# Tuning a minibinder against a carboxymuconolactone decarboxylase-like protein

The target is a carboxymuconolactone decarboxylase-like domain-containing protein from Fundidesulfovibrio.

Target sequence: MAEDRIEAGRAVLASLDPGNEAMLRQAFDQTAPGMTEMILGFFGDVYARPGLPLRERMLVTLAALAALGHAQPQIAAHVKNALNVGLTREEIAEVFMQVSGYAGFPAALNALATARAVFEQDS

Starting minibinder: SNISPEQKAFLEERARNLVDYAFEKGESIDSKAFSSAMWFIAIYFGLDAEESEYLKQEYKRFYREQEAAQ

In silico complex, binder last:
Amino acid sequence: MAEDRIEAGRAVLASLDPGNEAMLRQAFDQTAPGMTEMILGFFGDVYARPGLPLRERMLVTLAALAALGHAQPQIAAHVKNALNVGLTREEIAEVFMQVSGYAGFPAALNALATARAVFEQDS
Amino acid sequence: SNISPEQKAFLEERARNLVDYAFEKGESIDSKAFSSAMWFIAIYFGLDAEESEYLKQEYKRFYREQEAAQ
């Protein structure tokens, strides 16, 4: 049961990008034991649910992170993940443009600048 | 740009942690998962191009050293 949610989350993260778990493990396993498992569990509990397809979940994820105004590394990581699952650069930009109406232009512009940097690296 | 000794030590620790995990998982030096992981590290820690290349080279160096010690 607990292993099922962790394995489901592992599969989701790998489908977004095979490097996601390795990054988390090297960054946090020593400093914050169990944090990677909490993140895997979250992806298993939520992203694996059939109610929204994965690409729509990525749109929601990007919008939420942009609205925080402070999550540029997480925005960058999930822009890369979104591209991997077939979101276009135009679709990602539209998400951040829409955020301006709810979280303000500074948050939206920071997210767009972050996305642009990822797009340049992905080219 | 010149990478400070402190920043070099930080990047070397990231690389060694990746190598340790790669050997735990039985992954090759050329693993796509670990190439991607290094890309995410560069983004998460704000590495410039020279720092990113240093991380990649140290990963390969430590991987080969550990492989040779097997």

All structures and binding outcomes here are a prediction model's best guesses, not measurements.

## Step 1: Phe40Trp

Phe40, on the binder's second helix, nestles among the target's Asp17, Gly19, Asn20, Met23, Ala77 and Lys80. With tryptophan there, the design underperforms the baseline, for now the starting sequence, in silico. The model cannot place it reliably, perhaps because the larger ring overfills the site.

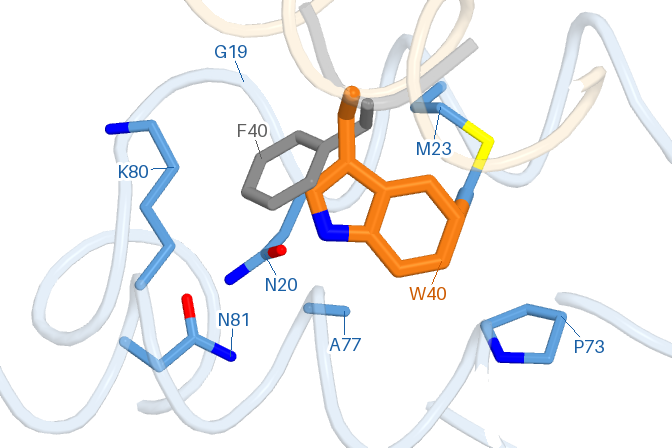
Phe40Trp near the target's Gly19, Met23 and Lys80, with the old side chain gray, the new one orange and target residues blue. Here and below, any dashes link polar atoms that lie close in one sampled model; some don't hold up in repeat predictions, and the text doesn't count them.

## Step 2: Glu13Lys

The binder's Glu13, on the first helix, only grazes the target's Gln30. Reversing its charge leaves the design level with the baseline in silico. Lysine hydrogen-bonds to Gln30, but a bond at the rim probably gains little over bonding to water. Glu13 stays.

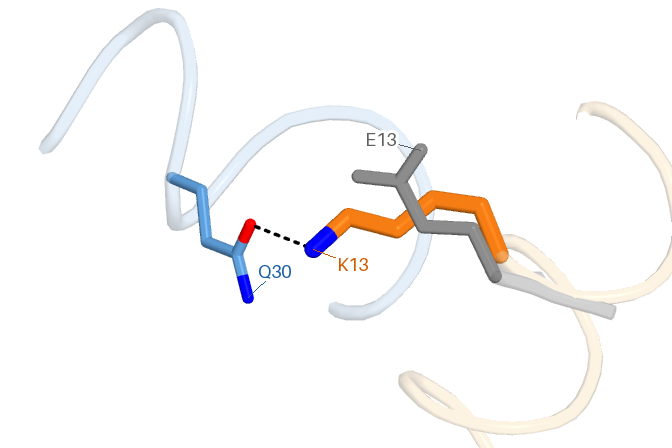
Glu13Lys beside the target's Gln30.

## Step 3: Phe40Leu

This mutation puts leucine where the binder's Phe40 meets the target's Met23 and its neighbors. The variant outperforms in silico and becomes the baseline. Leucine keeps every partner except Ala77, suggesting that a smaller hydrophobic group fits more comfortably.

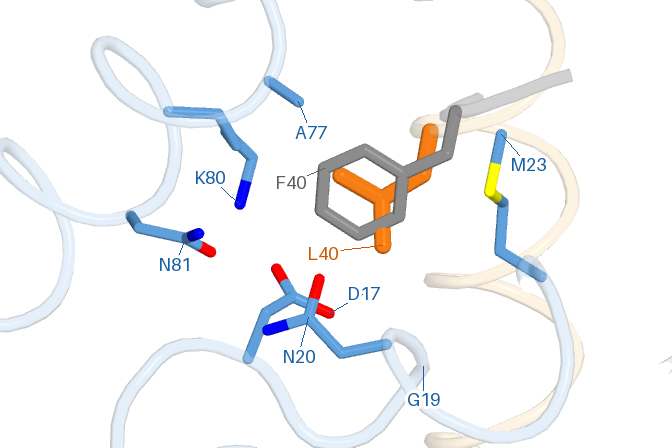
Phe40Leu among the target's Asp17, Gly19, Asn20, Met23 and Lys80.

## Step 4: Trp39Phe

The binder's Trp39, on the second helix, lies against the target's Lys80, Val118, Gln121 and Asp122. Phenylalanine here underperforms by a wide margin in silico. It misses Asp122, and the binder's Arg14 and Asn17 lose their hydrogen bonds to the backbone of target Gln26. The smaller ring may let the binder shift, so Trp39 is retained.

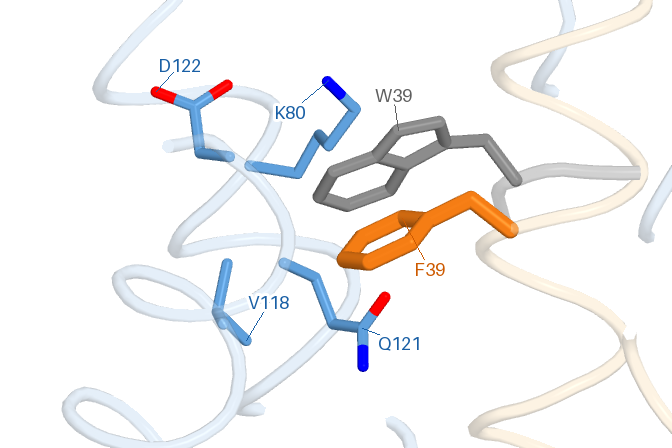
Trp39Phe with the target's Lys80, Val118, Gln121 and Asp122.

## Step 5: Arg14Thr

From the first helix, the binder's Arg14 hydrogen-bonds to both backbone and side chain of the target's Gln26. In silico, the threonine variant underperforms. It still bonds to the side chain but seems too short to reach the backbone, and the binder's Asn17 loses its backbone bond too.

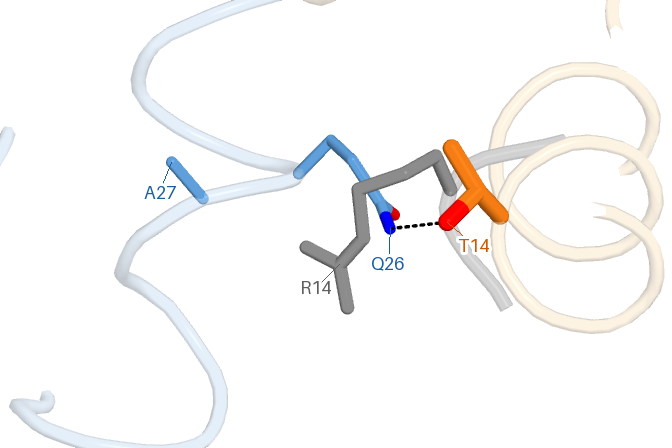
Arg14Thr near the target's Gln26 and Ala27.

## Step 6: Arg64Lys

Arg64, on the binder's third helix, has no lasting contact with the target. Lysine performs on a par with the baseline in silico and is not adopted. It also stays clear of the target and keeps the charge, so little change is expected.

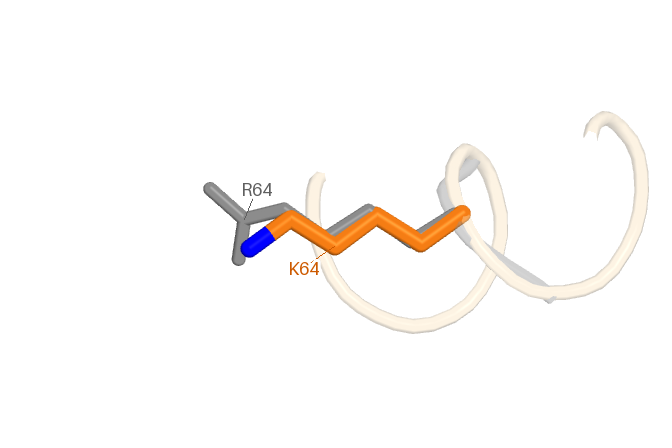
Arg64Lys, with no target residue near enough to draw.

## Step 7: Leu18Met

The binder's Leu18, on the first helix, rests against the target's Ala22 and Gln26. The methionine version underperforms badly in silico. Its partners are the same, so contacts do not explain the drop, though leucine's branched, less flexible shape may matter.

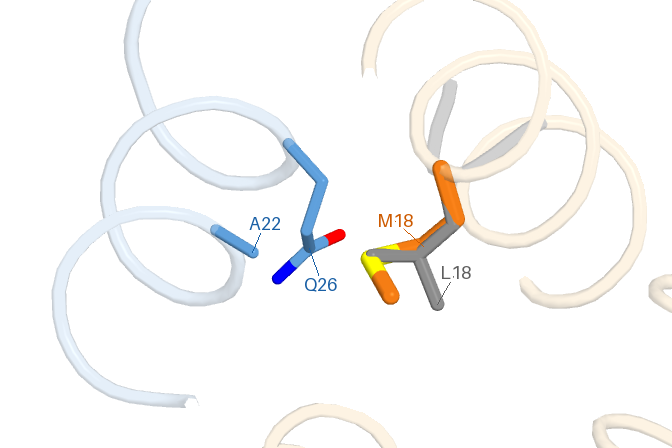
Leu18Met beside the target's Ala22 and Gln26.

## Step 8: Leu18His

Histidine now replaces the same leucine, next to the target's Ala22 and Gln26. This design, too, heavily underperforms in silico. The polar ring only brushes those residues, and the binder's Arg14 and Asn17 each lose a hydrogen bond to Gln26, although Arg14 forms another through its own backbone. The site appears to prefer leucine's shape.

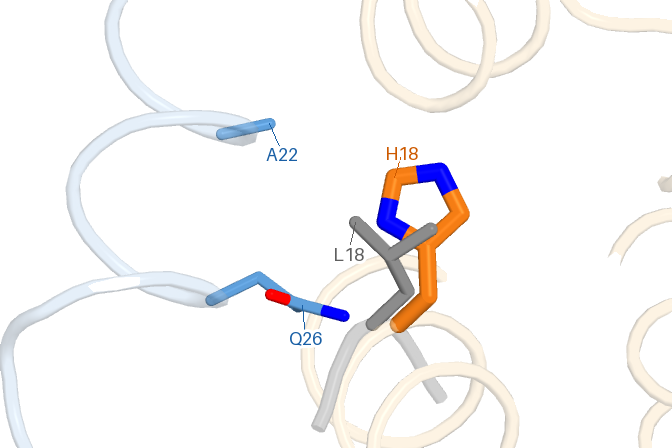
Leu18His beside the target's Ala22 and Gln26.

## Step 9: Tyr21Met

Tyr21, farther along the binder's first helix, covers the target's Ala22 and Arg25. Changing it to methionine underperforms in silico. Only the Ala22 contact survives at this position, and the binder's bonds to the Gln26 backbone disappear. Tyrosine's flat ring probably supports Arg25 better than a flexible chain does.

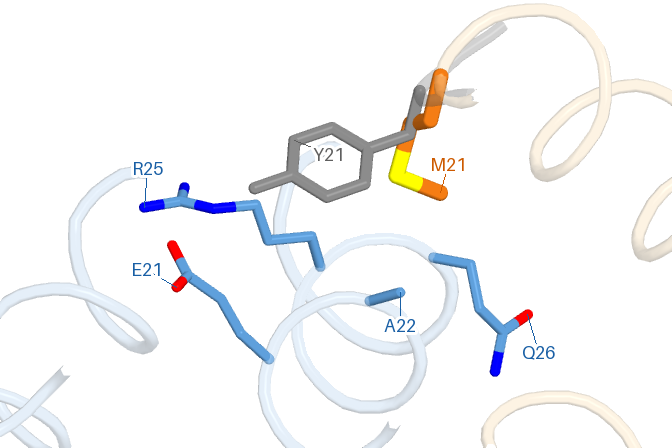
Tyr21Met near the target's Glu21, Ala22 and Arg25.

## Step 10: Trp39Phe and Leu47Ile

The binder's Trp39 touches the target's Lys80, Val118, Gln121 and Asp122, while Leu47, in a loop, just skims Gln121. Mutated together, they outperform the baseline in silico, and both mutations are carried forward.

Phe39 touches Lys80, Gln121 and Asp122, Ile47 remains marginal, and the binder's Ile43 now meets Gln121. Since Trp39Phe alone fared so poorly on the same baseline, Ile47 evidently changes its effect, perhaps by adjusting local packing. Leu47Ile by itself is untested.

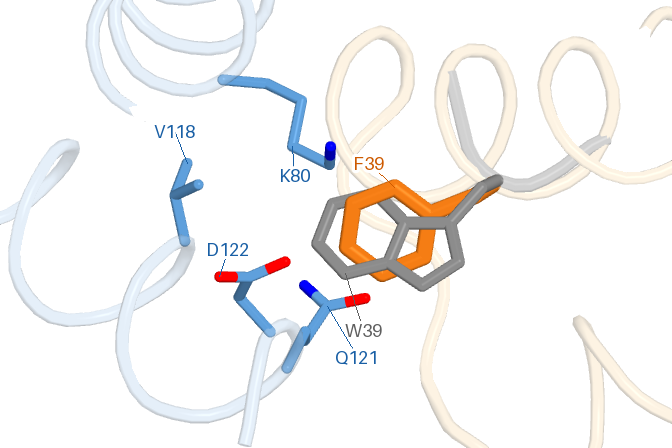
Trp39Phe with the target's Lys80, Val118, Gln121 and Asp122.

## Step 11: Asn17Ile and Tyr44Ile

The binder's Asn17 hydrogen-bonds to the backbone of target Gln26. Tyr44, on its second helix, sits against the target's Met23, Phe28 and Pro73 and hydrogen-bonds to Gln74. With isoleucine at both positions, the design underperforms severely in silico. No trustworthy complex emerges. Isoleucine's side chain can make neither bond, but the blame cannot be divided between the mutations.

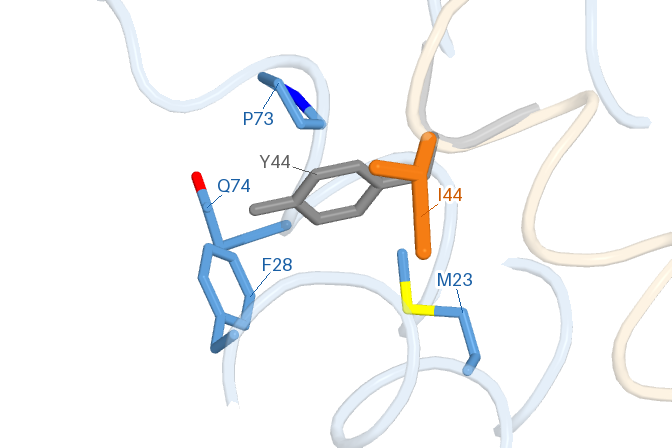
Tyr44Ile, overlaid on the earlier design's pose, near the target's Met23, Phe28, Pro73 and Gln74.

## Step 12: Arg14Thr

In the current baseline, the binder's Arg14 still bonds to the backbone and side chain of target Gln26. This time threonine underperforms greatly in silico. It touches Gln26 without hydrogen-bonding, and the binder's Tyr21 loses a bond to target Arg25. Both attempts suggest that arginine's reach matters.

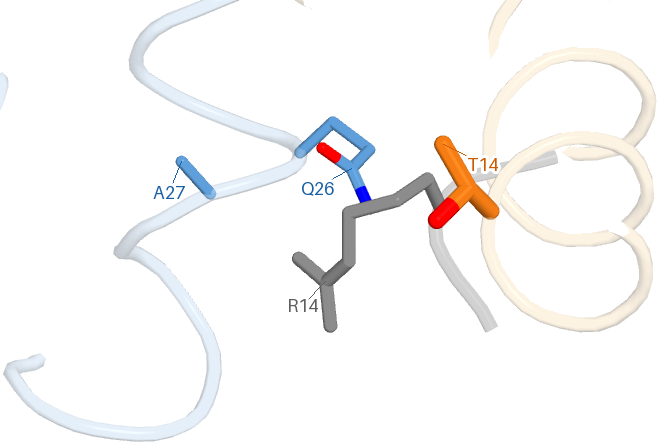
Arg14Thr near the target's Gln26 and Ala27.

## Step 13: Ala33Val and Leu40Glu

On the binder's second helix, Ala33 meets the target's Pro18, and Leu40 fills the site around Met23. The double mutant underperforms sharply in silico. Val33 makes only glancing contacts, Glu40 brings its negative charge near the target's Asp17, and the binder's Phe34 and Ala37 leave target Ala22. Repulsion is a plausible cause, though valine may contribute.

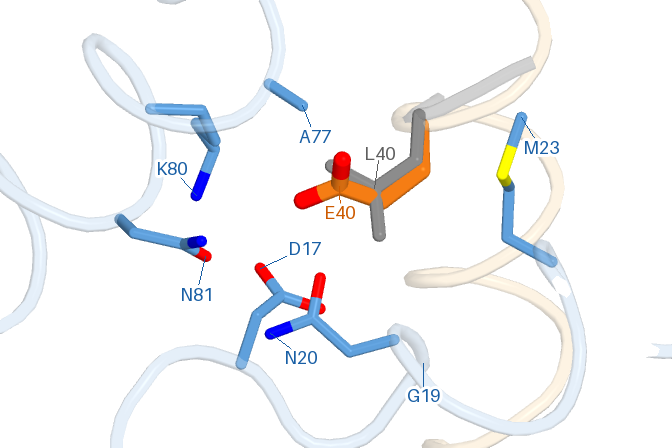
Leu40Glu among the target's Asp17, Asn20, Met23 and Lys80.

## Step 14: Tyr21Trp

The binder's Tyr21 now hydrogen-bonds to the target's Glu21 and Arg25 while covering Ala22. In silico, tryptophan underperforms by a large amount. It touches the same residues without those bonds, and the binder's bonds to the Gln26 backbone vanish. Like methionine, it lacks the hydroxyl that seems to help seat this helix.

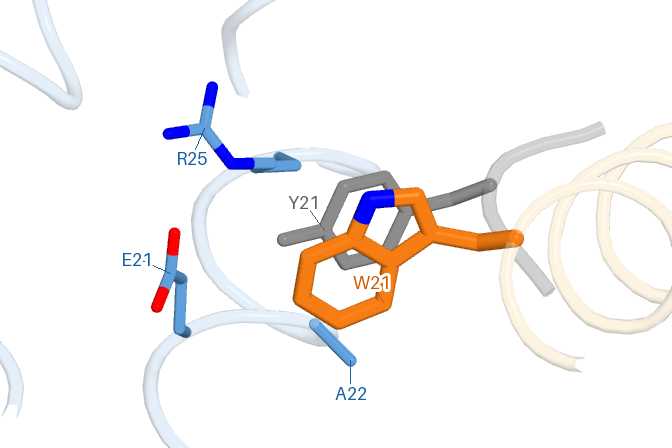
Tyr21Trp against the target's Glu21, Ala22 and Arg25.

## Step 15: Ser36Lys

Ser36, on the binder's second helix, lightly contacts the target's Asp17, Pro18 and Gly19. The lysine variant drastically underperforms in silico. Its placement on the target is uncertain. Although lysine could pair with Asp17, it may be too long for the space or be repelled by target Lys80.

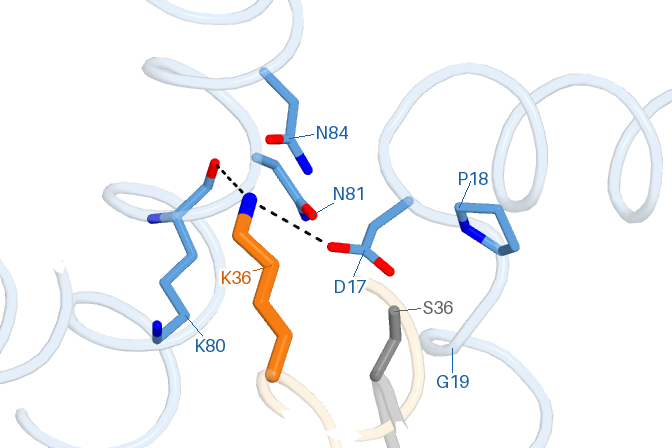
Ser36Lys near the target's Asp17, Pro18, Gly19 and Lys80.

## Step 16: Ile41Thr

From the second helix, the binder's Ile41 leans on the target's Gln26. Threonine outperforms it in silico, giving a new baseline. Thr41 hydrogen-bonds to Gln26, and the binder's Phe45 gains contact with target Ala27. Threonine keeps a branched shape while offering the glutamine's amide a polar partner, which likely explains the gain.

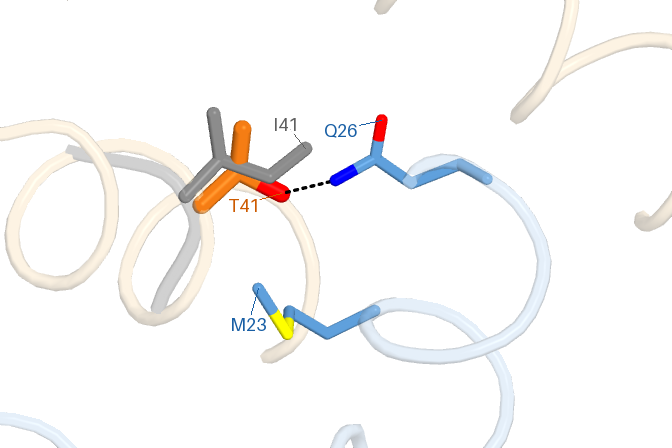
Ile41Thr beside the target's Met23 and Gln26.

## Step 17: Ala37Met

Ala37, on the binder's second helix, sits close against the target's Gly19 and Ala22. With methionine, the design underperforms dramatically in silico and is set aside. Met37 loses Gly19, the binder's Tyr21 loses its hydrogen bonds, and binder Lys25 approaches the like-charged target Arg10. The added bulk probably pushes the helices out of position.

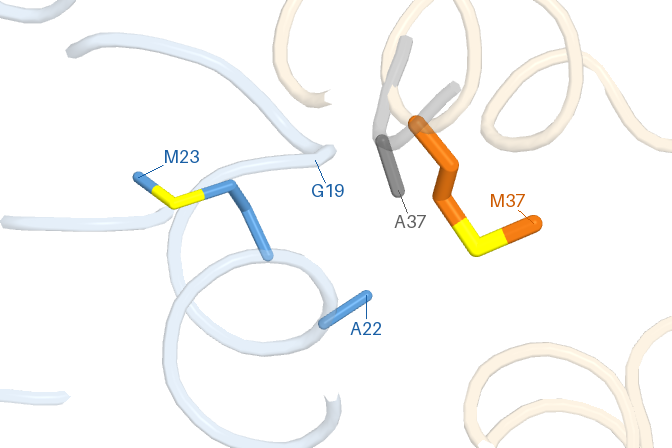
Ala37Met against the target's Gly19, Ala22 and Met23.

## What the predictions favor

The best design, from step 16, carries Trp39Phe, Phe40Leu, Ile41Thr and Leu47Ile. It far outperforms the starting sequence in silico, and its interface is predicted with confidence.

Final sequence: SNISPEQKAFLEERARNLVDYAFEKGESIDSKAFSSAMFLTAIYFGIDAEESEYLKQEYKRFYREQEAAQ

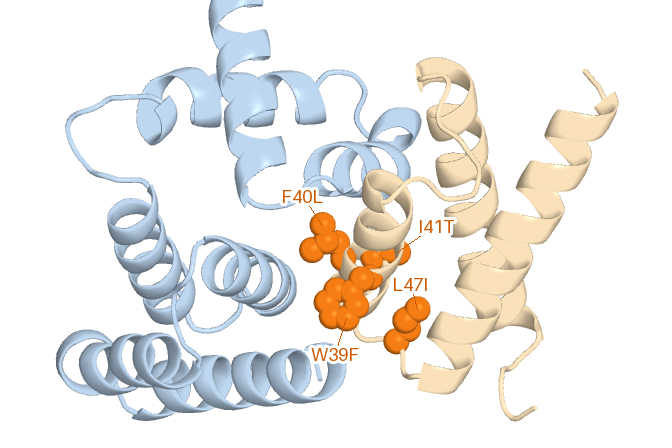
The final complex, with the target pale blue, the binder pale orange and side chains that differ from the start as orange spheres.

The predictions favor surrounding the target's Gln26 with hydrogen-bonding partners: the binder's long Arg14, along with Asn17 and Thr41. Nearby, they favor binder Leu18 against target Ala22, and binder Tyr21 bonding to target Glu21 and Arg25.

On the binder's second helix, they favor a small residue at 37 and a medium-sized hydrophobic one at 40. Tyr44 covers the target's Met23, Phe28 and Pro73, while Phe39 and Ile43 meet its Lys80 and Gln121, with Phe39 favored only alongside Ile47.

The changes to avoid are extra bulk at binder positions 36, 37 and 40, replacements for Leu18 or Tyr21, loss of the bonds to the Gln26 backbone, and probably negative charge near the target's Asp17.